Editing a nanobody against a Chloroflexota thymidylate synthase

The nanobody covered a patch of thymidylate synthase from Chloroflexota where an exposed strand lies beside two helices, with hydrophobic side chains between them and acidic ones around the rim. All effects on binding described here come from calculation rather than experiment. Residues are numbered sequentially along each chain, not by an antibody scheme.

Target sequence: MNALSNNIGAPDITAQSIITATPNQVSSTLGEEAAILDPEQGEYYGLDEVGALIWNTIQQPATVAAICAVVMAEYDVEPAECEADVIALVSELHNAGLVEVK

Starting nanobody: QVQLVETGGGLVQAGGSLRLSCAASGNTGGINRMGWYRQAPGKQRELVAAIDSDGDTDYADSVQGRFTISRDNAKNAVYLQMNSLTPEDTAVYFCNAEKLLVVSIGFYKEYWGQGTQVTVSS

Structure prediction before any mutation:
Amino acid sequence: MNALSNNIGAPDITAQSIITATPNQVSSTLGEEAAILDPEQGEYYGLDEVGALIWNTIQQPATVAAICAVVMAEYDVEPAECEADVIALVSELHNAGLVEVK
Amino acid sequence: QVQLVETGGGLVQAGGSLRLSCAASGNTGGINRMGWYRQAPGKQRELVAAIDSDGDTDYADSVQGRFTISRDNAKNAVYLQMNSLTPEDTAVYFCNAEKLLVVSIGFYKEYWGQGTQVTVSS
């Protein structure tokens, strides 16, 4: 059933997982987009409108389910698609060291 | 990591031409959009031209018709042909690349070159 797990060294992320931005980055919003600088690694990241909304939401701890509710309040997206997209983003943010997942 | 190296800058008389080149090396998979920005003394960095992997281009109004961006997807290299140069084109030109990490949401990592000086004398 879970034959394609890729969880080694990474948390399983579910709708109940609690996501919070780490304190070790500098970010700003310009228009509807966001920019993130990791000054320790010298890394630059960008987020388009949906990603920026998610990023702003997780400046406070939020579950994936709560993040999806915020996104679906602003965008016409099916719940399962929203959850998959949020999990994909959180996974990459975690790989980059930009969020904590509980 | 991705490294961007610009070449082709220099001094040119008004009305002249230059061709800038930028090559990406390192872990270049996932680079979608590449382009050129410029920054003149006392001004903010601005987009000059960009091109994505499908060949769709975006130009600043001030360079439309004079500059042409092109791309070699196999080499992850981008080129800027600059014709009919004027002193207002004088700036440091920076190569930029965006590596998509999450396609559906538009989460990307940005890479910048060190910049190459273009000086157009009157």

At the start, the binder made its contacts through CDR3. Residues 101 to 107 lay mainly against the helices and the adjoining hydrophobic surface, while residues 108 to 110 ran along the target strand from G46 to E43. Each mutant was made from the running best and compared with it.

The first mutant, F107M in CDR3, was predicted to impair binding. The phenylalanine had nestled among target Y45, L47, L89, E92 and L93, whereas with methionine no reliable binding arrangement emerged. A flexible chain is probably a poor substitute for a broad, rigid ring in this pocket. The starting design was retained.

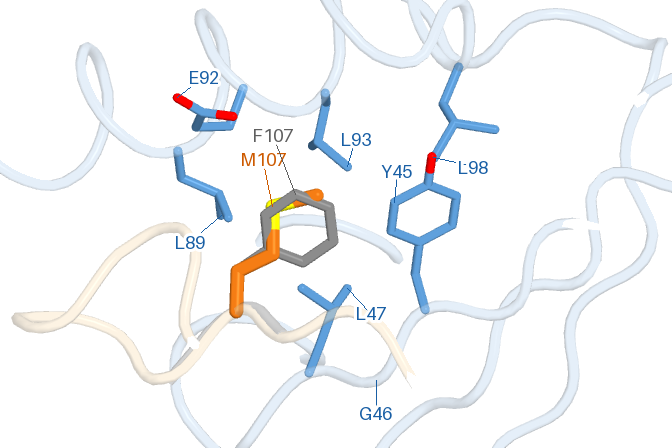
F107M beside target Y45, L47, L89, E92 and L93, with the old side chain gray, the new one orange and target residues blue. Here and below, any dashes link polar atoms that lie close in one sampled model; the text follows the consensus of the predictions, so the two can differ.

With N32R in CDR1, the modelled interaction got stronger. The asparagine had made no lasting contact, but arginine formed a salt bridge with target D48, in the loop after the strand. Its length and positive charge evidently let a second binder loop reach the acidic rim. This mutant became the running best.

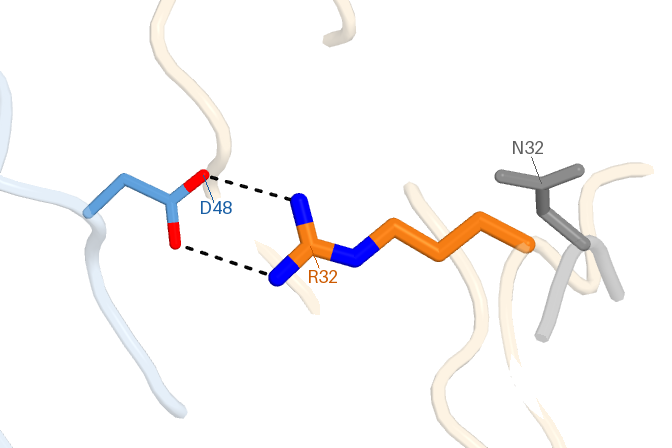
N32R with target D48.

G30N in CDR1 and V103P in CDR3 together outperformed the running best in silico. Neither position touched the target consistently before or after, although binder framework residue W112 now rested against target Y44. Replacing glycine or introducing proline can restrict a loop's motion, but the contacts do not show which edit helped or how. Both were carried forward.

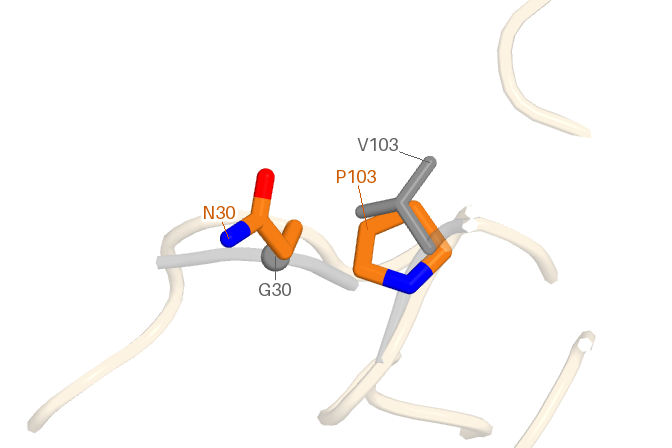
G30N and V103P, with no target residue near enough to be drawn.

Pairing Y108R with E110M in CDR3 weakened the modelled interaction. R108 preserved the contacts with target G46 and added salt bridges to target E33 and D48. M110 kept the backbone hydrogen bond to target Y44 but no longer leaned on that residue. Binder L101 also lost target Y45, V102 lost target L89, and the backbone bond to target D48 shifted from G106 to I105. The added salt bridges apparently did not repay these losses, and the pair was dropped.

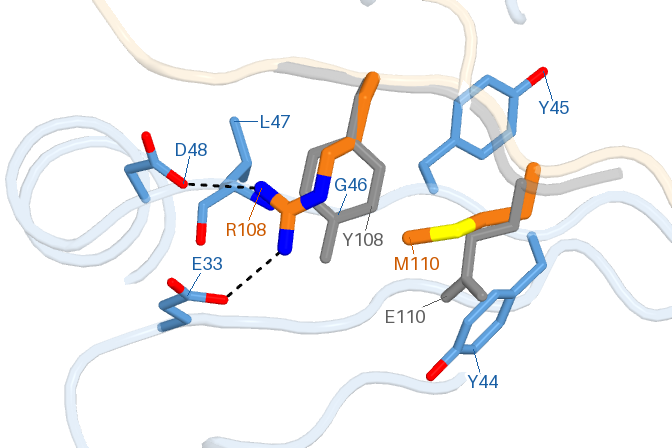
Y108R and E110M near target E33, Y44, G46 and D48.

Y108E alone was predicted to impair binding severely and was discarded. The tyrosine had lain over target G46 while hydrogen-bonding to it through the backbone, and the mutant could not be placed with confidence. Glycine leaves a flat surface that a ring can cover. Glutamate probably covered it poorly, besides bringing negative charge close to target D48.

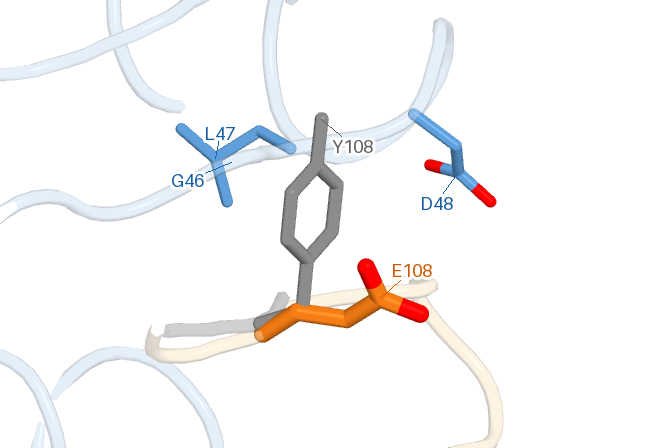
Y108E beside target G46, L47 and D48.

The CDR1 mutant R32L underperformed by a wide margin in silico. The salt bridge to target D48 vanished, and leucine, shorter and uncharged, found no steady contact in its place. This supported a role for the charge pair, and arginine stayed.

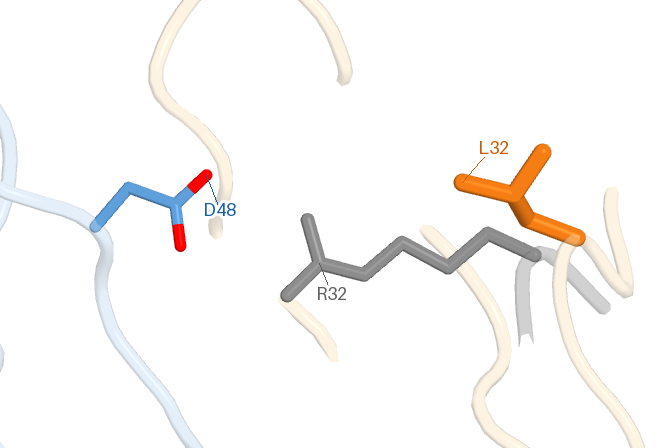
R32L with target D48.

L101F in CDR3 also made the modelled interaction much weaker. In the running best, the leucine touched target Y45 and E92. Phenylalanine reached only E92, and binder W112 parted from target Y44. The larger ring seems to have fitted badly between strand and helix, so leucine was kept.

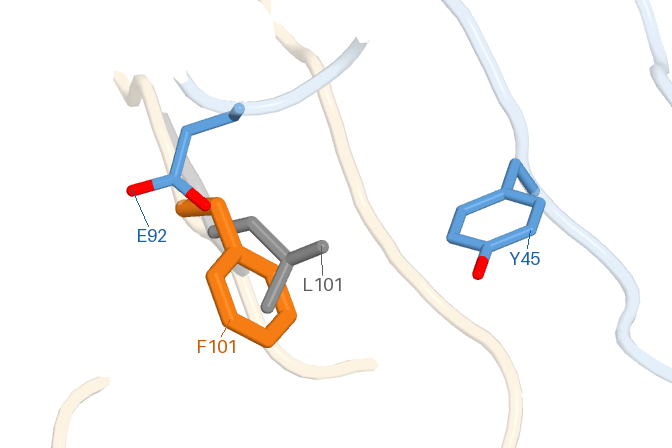
L101F near target Y45 and E92.

The next mutant combined D56S in CDR2 with E98Q and E110V in CDR3, and was predicted to improve binding. Positions 56 and 98 had no steady target contact in either form. V110, like the glutamate, lay against target Y44 and shared a backbone hydrogen bond with it. Each edit removed a negative charge, which may help against an acidic surface, and valine also favors strand geometry. None could be credited individually, and all three entered the running best.

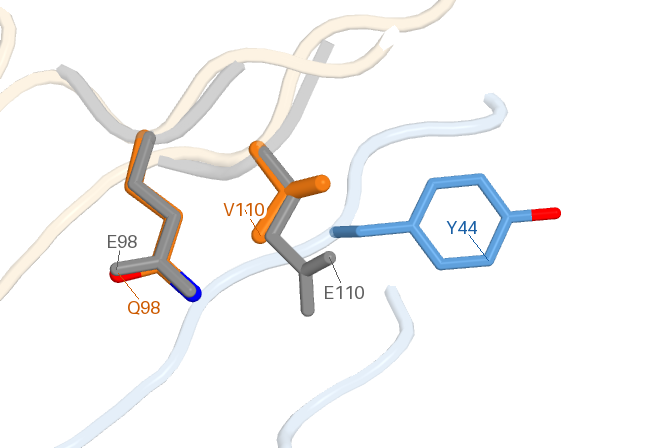
E110V and E98Q, shown with target Y44.

For G106N in CDR3, the modelled interaction got weaker. Glycine had joined target D48 through a hydrogen bond between backbones. Asparagine touched and hydrogen-bonded to D48, but that backbone pairing disappeared, as did the R32 salt bridge. Binder V102 and W112 also lost target L89 and Y44, respectively. A side chain here may crowd D48 and displace its other partners, and glycine was retained.

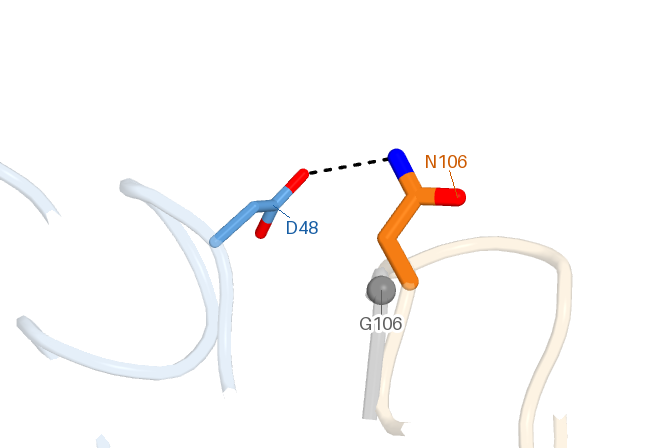
G106N with target D48.

V102S, G106I and Y108F, all in CDR3, jointly underperformed in silico. Valine had contacted target A88, L89 and E92, while the smaller, polar serine only grazed the last two. I106 kept the backbone bond to target D48 and added contact there, and F108 preserved the interactions with target G46. Binder I105 and F107 newly reached target V86 and L98, but the R32 salt bridge broke, and S104 traded its hydrogen bond to target D85 for simple contact. Lost helix coverage and lost polar bonds could both have contributed. The set was dropped.

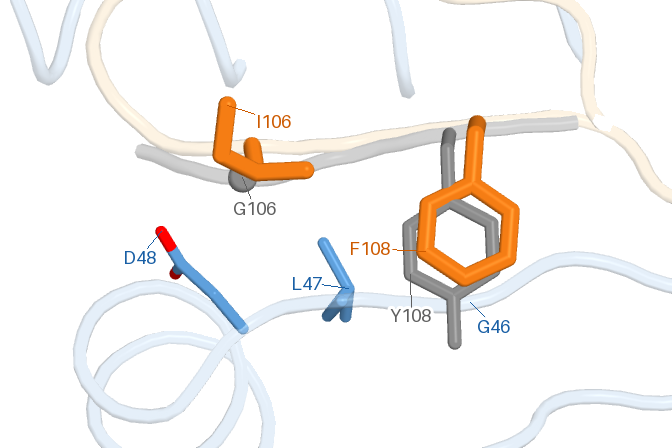
Y108F and G106I beside target G46, L47 and D48.

The CDR3 pair L101M and F107L was predicted to impair binding greatly and was not kept. M101 lost target Y45 and only brushed E92. L107 had the same neighbors as the phenylalanine, and binder I105 gained target I54, but V102 slipped off target L89. Either edit could be responsible, since leucine can touch the walls of a pocket without filling it as a ring does.

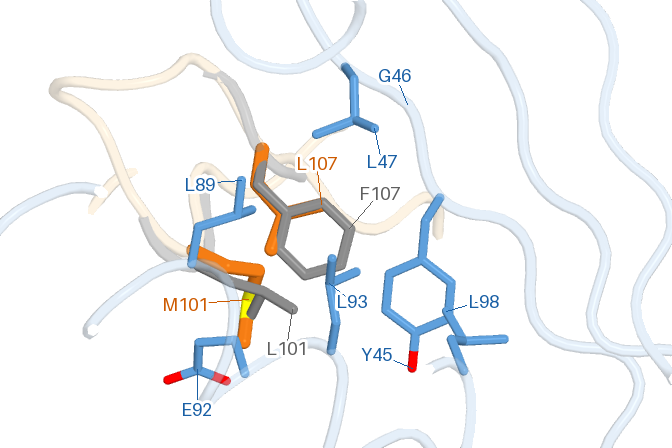
F107L and L101M near target Y45, L47, L89, E92 and L93.

Combining S104T with F107L in CDR3 left the modelled interaction far weaker. Threonine maintained the hydrogen bond to target D85 and fitted against it more closely. L107, however, no longer reached target Y45, and binder V102 and W112 lost target L89 and Y44. The contacts cast more suspicion on the missing ring, although neither edit was tested alone. Both were discarded.

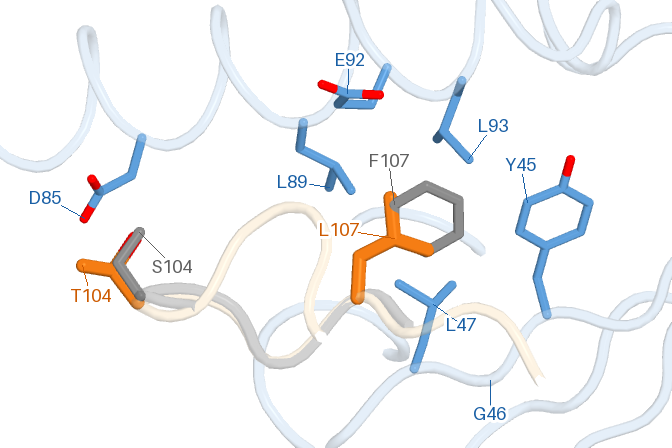
F107L and S104T near target Y45, L47, D85, L89 and L93.

R32N and S56D, which restored starting residues in CDR1 and CDR2, underperformed the running best in silico. Position 32 gave up its salt bridge to target D48, while position 56 remained without a steady contact. The broken bridge is the more direct explanation, though the restored negative charge may have contributed. R32 and S56 stayed.

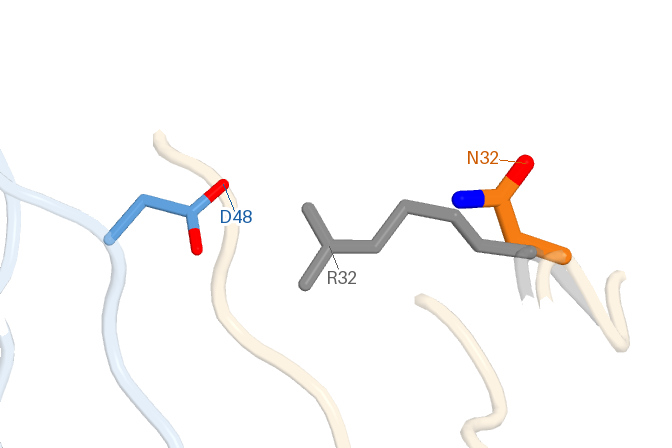
R32N with target D48.

Three adjacent CDR3 edits, I105Y, G106L and F107L, were predicted to impair binding sharply. Y105 added target I54 to the isoleucine's contacts with V50, D85 and L89. L106 touched target D48 without the backbone bond, L107 lost target Y45 and E92, and the R32 salt bridge disappeared. Extra reach along one helix apparently could not offset disruption at both D48 and the pocket, and the running best stood.

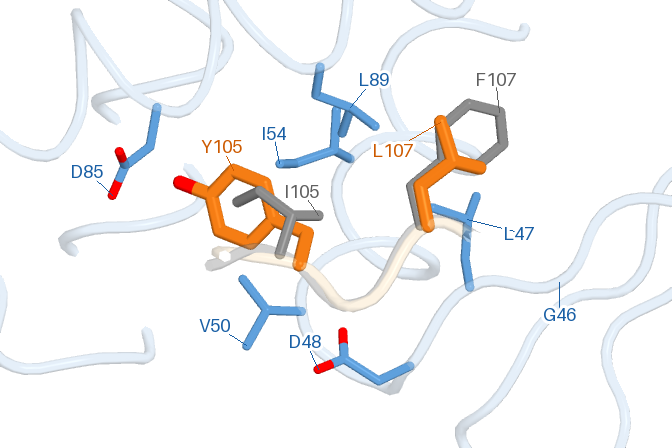
F107L and I105Y among target L47, D48, V50, I54, D85 and L89.

The mutant carrying L101I, F107W and K109F in CDR3 underperformed heavily in silico and was set aside. All three original residues had touched target Y45, and K109 had also formed a salt bridge with target E43. No dependable model of the complex resulted, so crowding by tryptophan, altered branching at 101 and loss of the lysine's charge all remained possible causes.

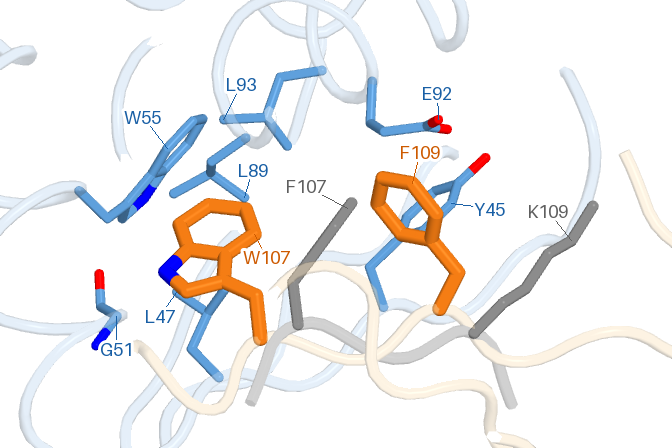
F107W and K109F near target Y45, L47, W55, L89 and L93.

With S104T, F107M and Y108D in CDR3, the modelled interaction became much weaker. The original residues had engaged target D85, the hydrophobic pocket and target G46, respectively, but the mutant had no convincing placement. This agreed with the separate results for methionine at 107 and an acid at 108, and revealed little about threonine. None was adopted.

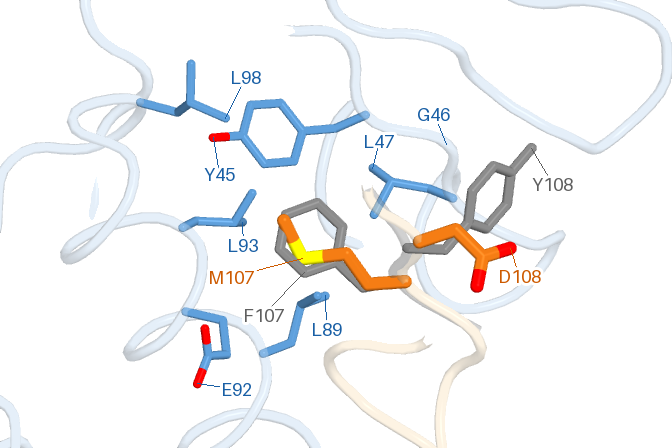
F107M and Y108D near target Y45, G46, L47, L89 and L93.

R32H in CDR1 was predicted to impair binding. Histidine made no steady target contact, and a new contact between binder V110 and target Y45 did not make up the difference. Being shorter and mostly uncharged at neutral pH, histidine probably could not replace the salt bridge to target D48. Arginine remained.

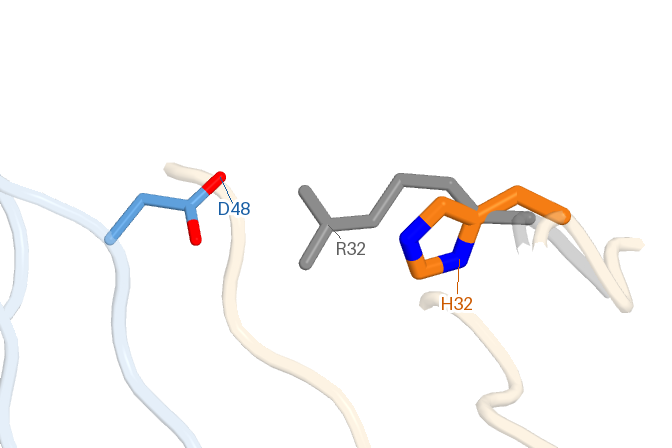
R32H with target D48.

V102Y, Y108N and K109W in CDR3 together underperformed markedly in silico, leaving the running best unchanged. They replaced a compact contact with the target helix at A88, L89 and E92, the ring over target G46, and the charged partner of target E43. The mutant's position on the target was too uncertain to apportion the damage.

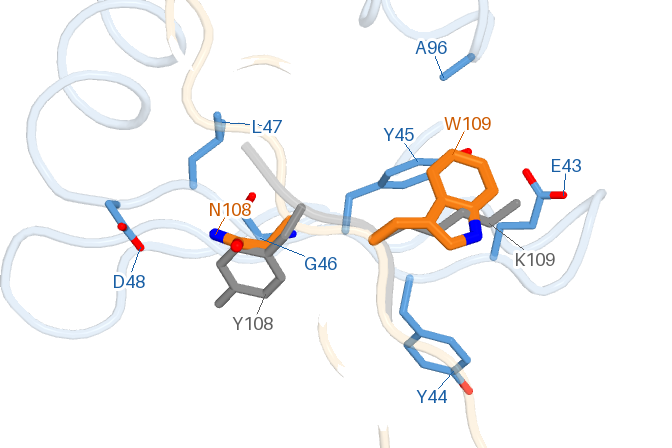
K109W and Y108N, laid onto the earlier design's pose, beside target E43, Y45, G46 and D48.

I105T with Y108F in CDR3 made the modelled interaction weaker. T105 still touched target D85 and L89 and gained a backbone hydrogen bond to target G51, but it lost target V50. F108 kept the contacts with target G46, and binder F107 gained target L98. Reduced hydrophobic coverage at 105 is a plausible cause, although the missing tyrosine hydroxyl could also matter. Neither edit was kept.

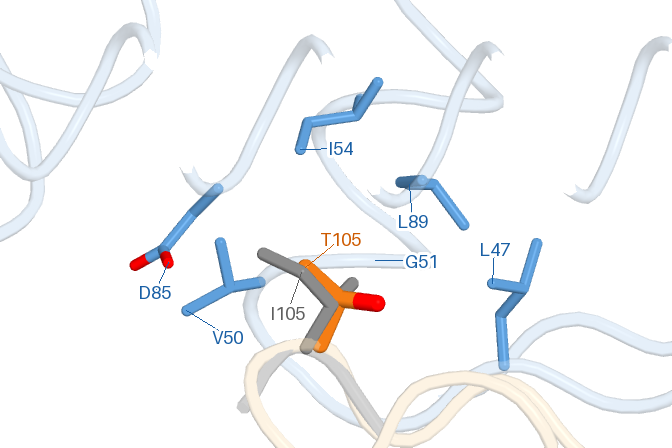
I105T among target V50, G51, I54, D85 and L89.

The best design overall carried G30N, N32R, D56S, E98Q, V103P and E110V. It far outperformed the starting nanobody in silico, although its modelled interface was only moderately certain.

Final nanobody: QVQLVETGGGLVQAGGSLRLSCAASGNTGNIRRMGWYRQAPGKQRELVAAIDSDGSTDYADSVQGRFTISRDNAKNAVYLQMNSLTPEDTAVYFCNAQKLLVPSIGFYKVYWGQGTQVTVSS

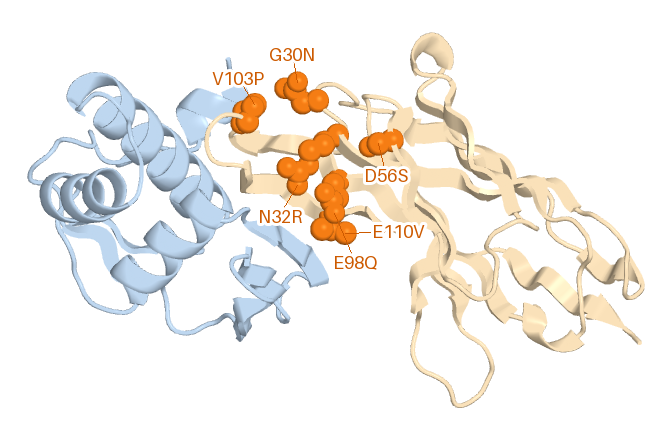
The final complex, with the target pale blue, the binder pale orange and side chains that differ from the start as orange spheres.

Against this target, the predictions favor a CDR3 that fills the hydrophobic pocket while pairing with the exposed strand. They favor phenylalanine at binder position 107, among target Y45, L47, L89 and L93, with leucine at 101. V102 and I105 supply compact hydrophobic contacts with the helices, and S104 a hydrogen bond to target D85, though these positions were never changed alone. Along the strand, the preferred design has tyrosine at 108 over target G46, lysine at 109 opposite target E43, and V110 and W112 against target Y44. At target D48, the predictions favor a long, positive arginine at binder position 32 and glycine at 106, and overall they lean toward fewer acidic residues on the binder. They disfavor replacing the ring at 107, a bulky ring at 101, an acid at 108, and added contacts that come at the cost of existing ones.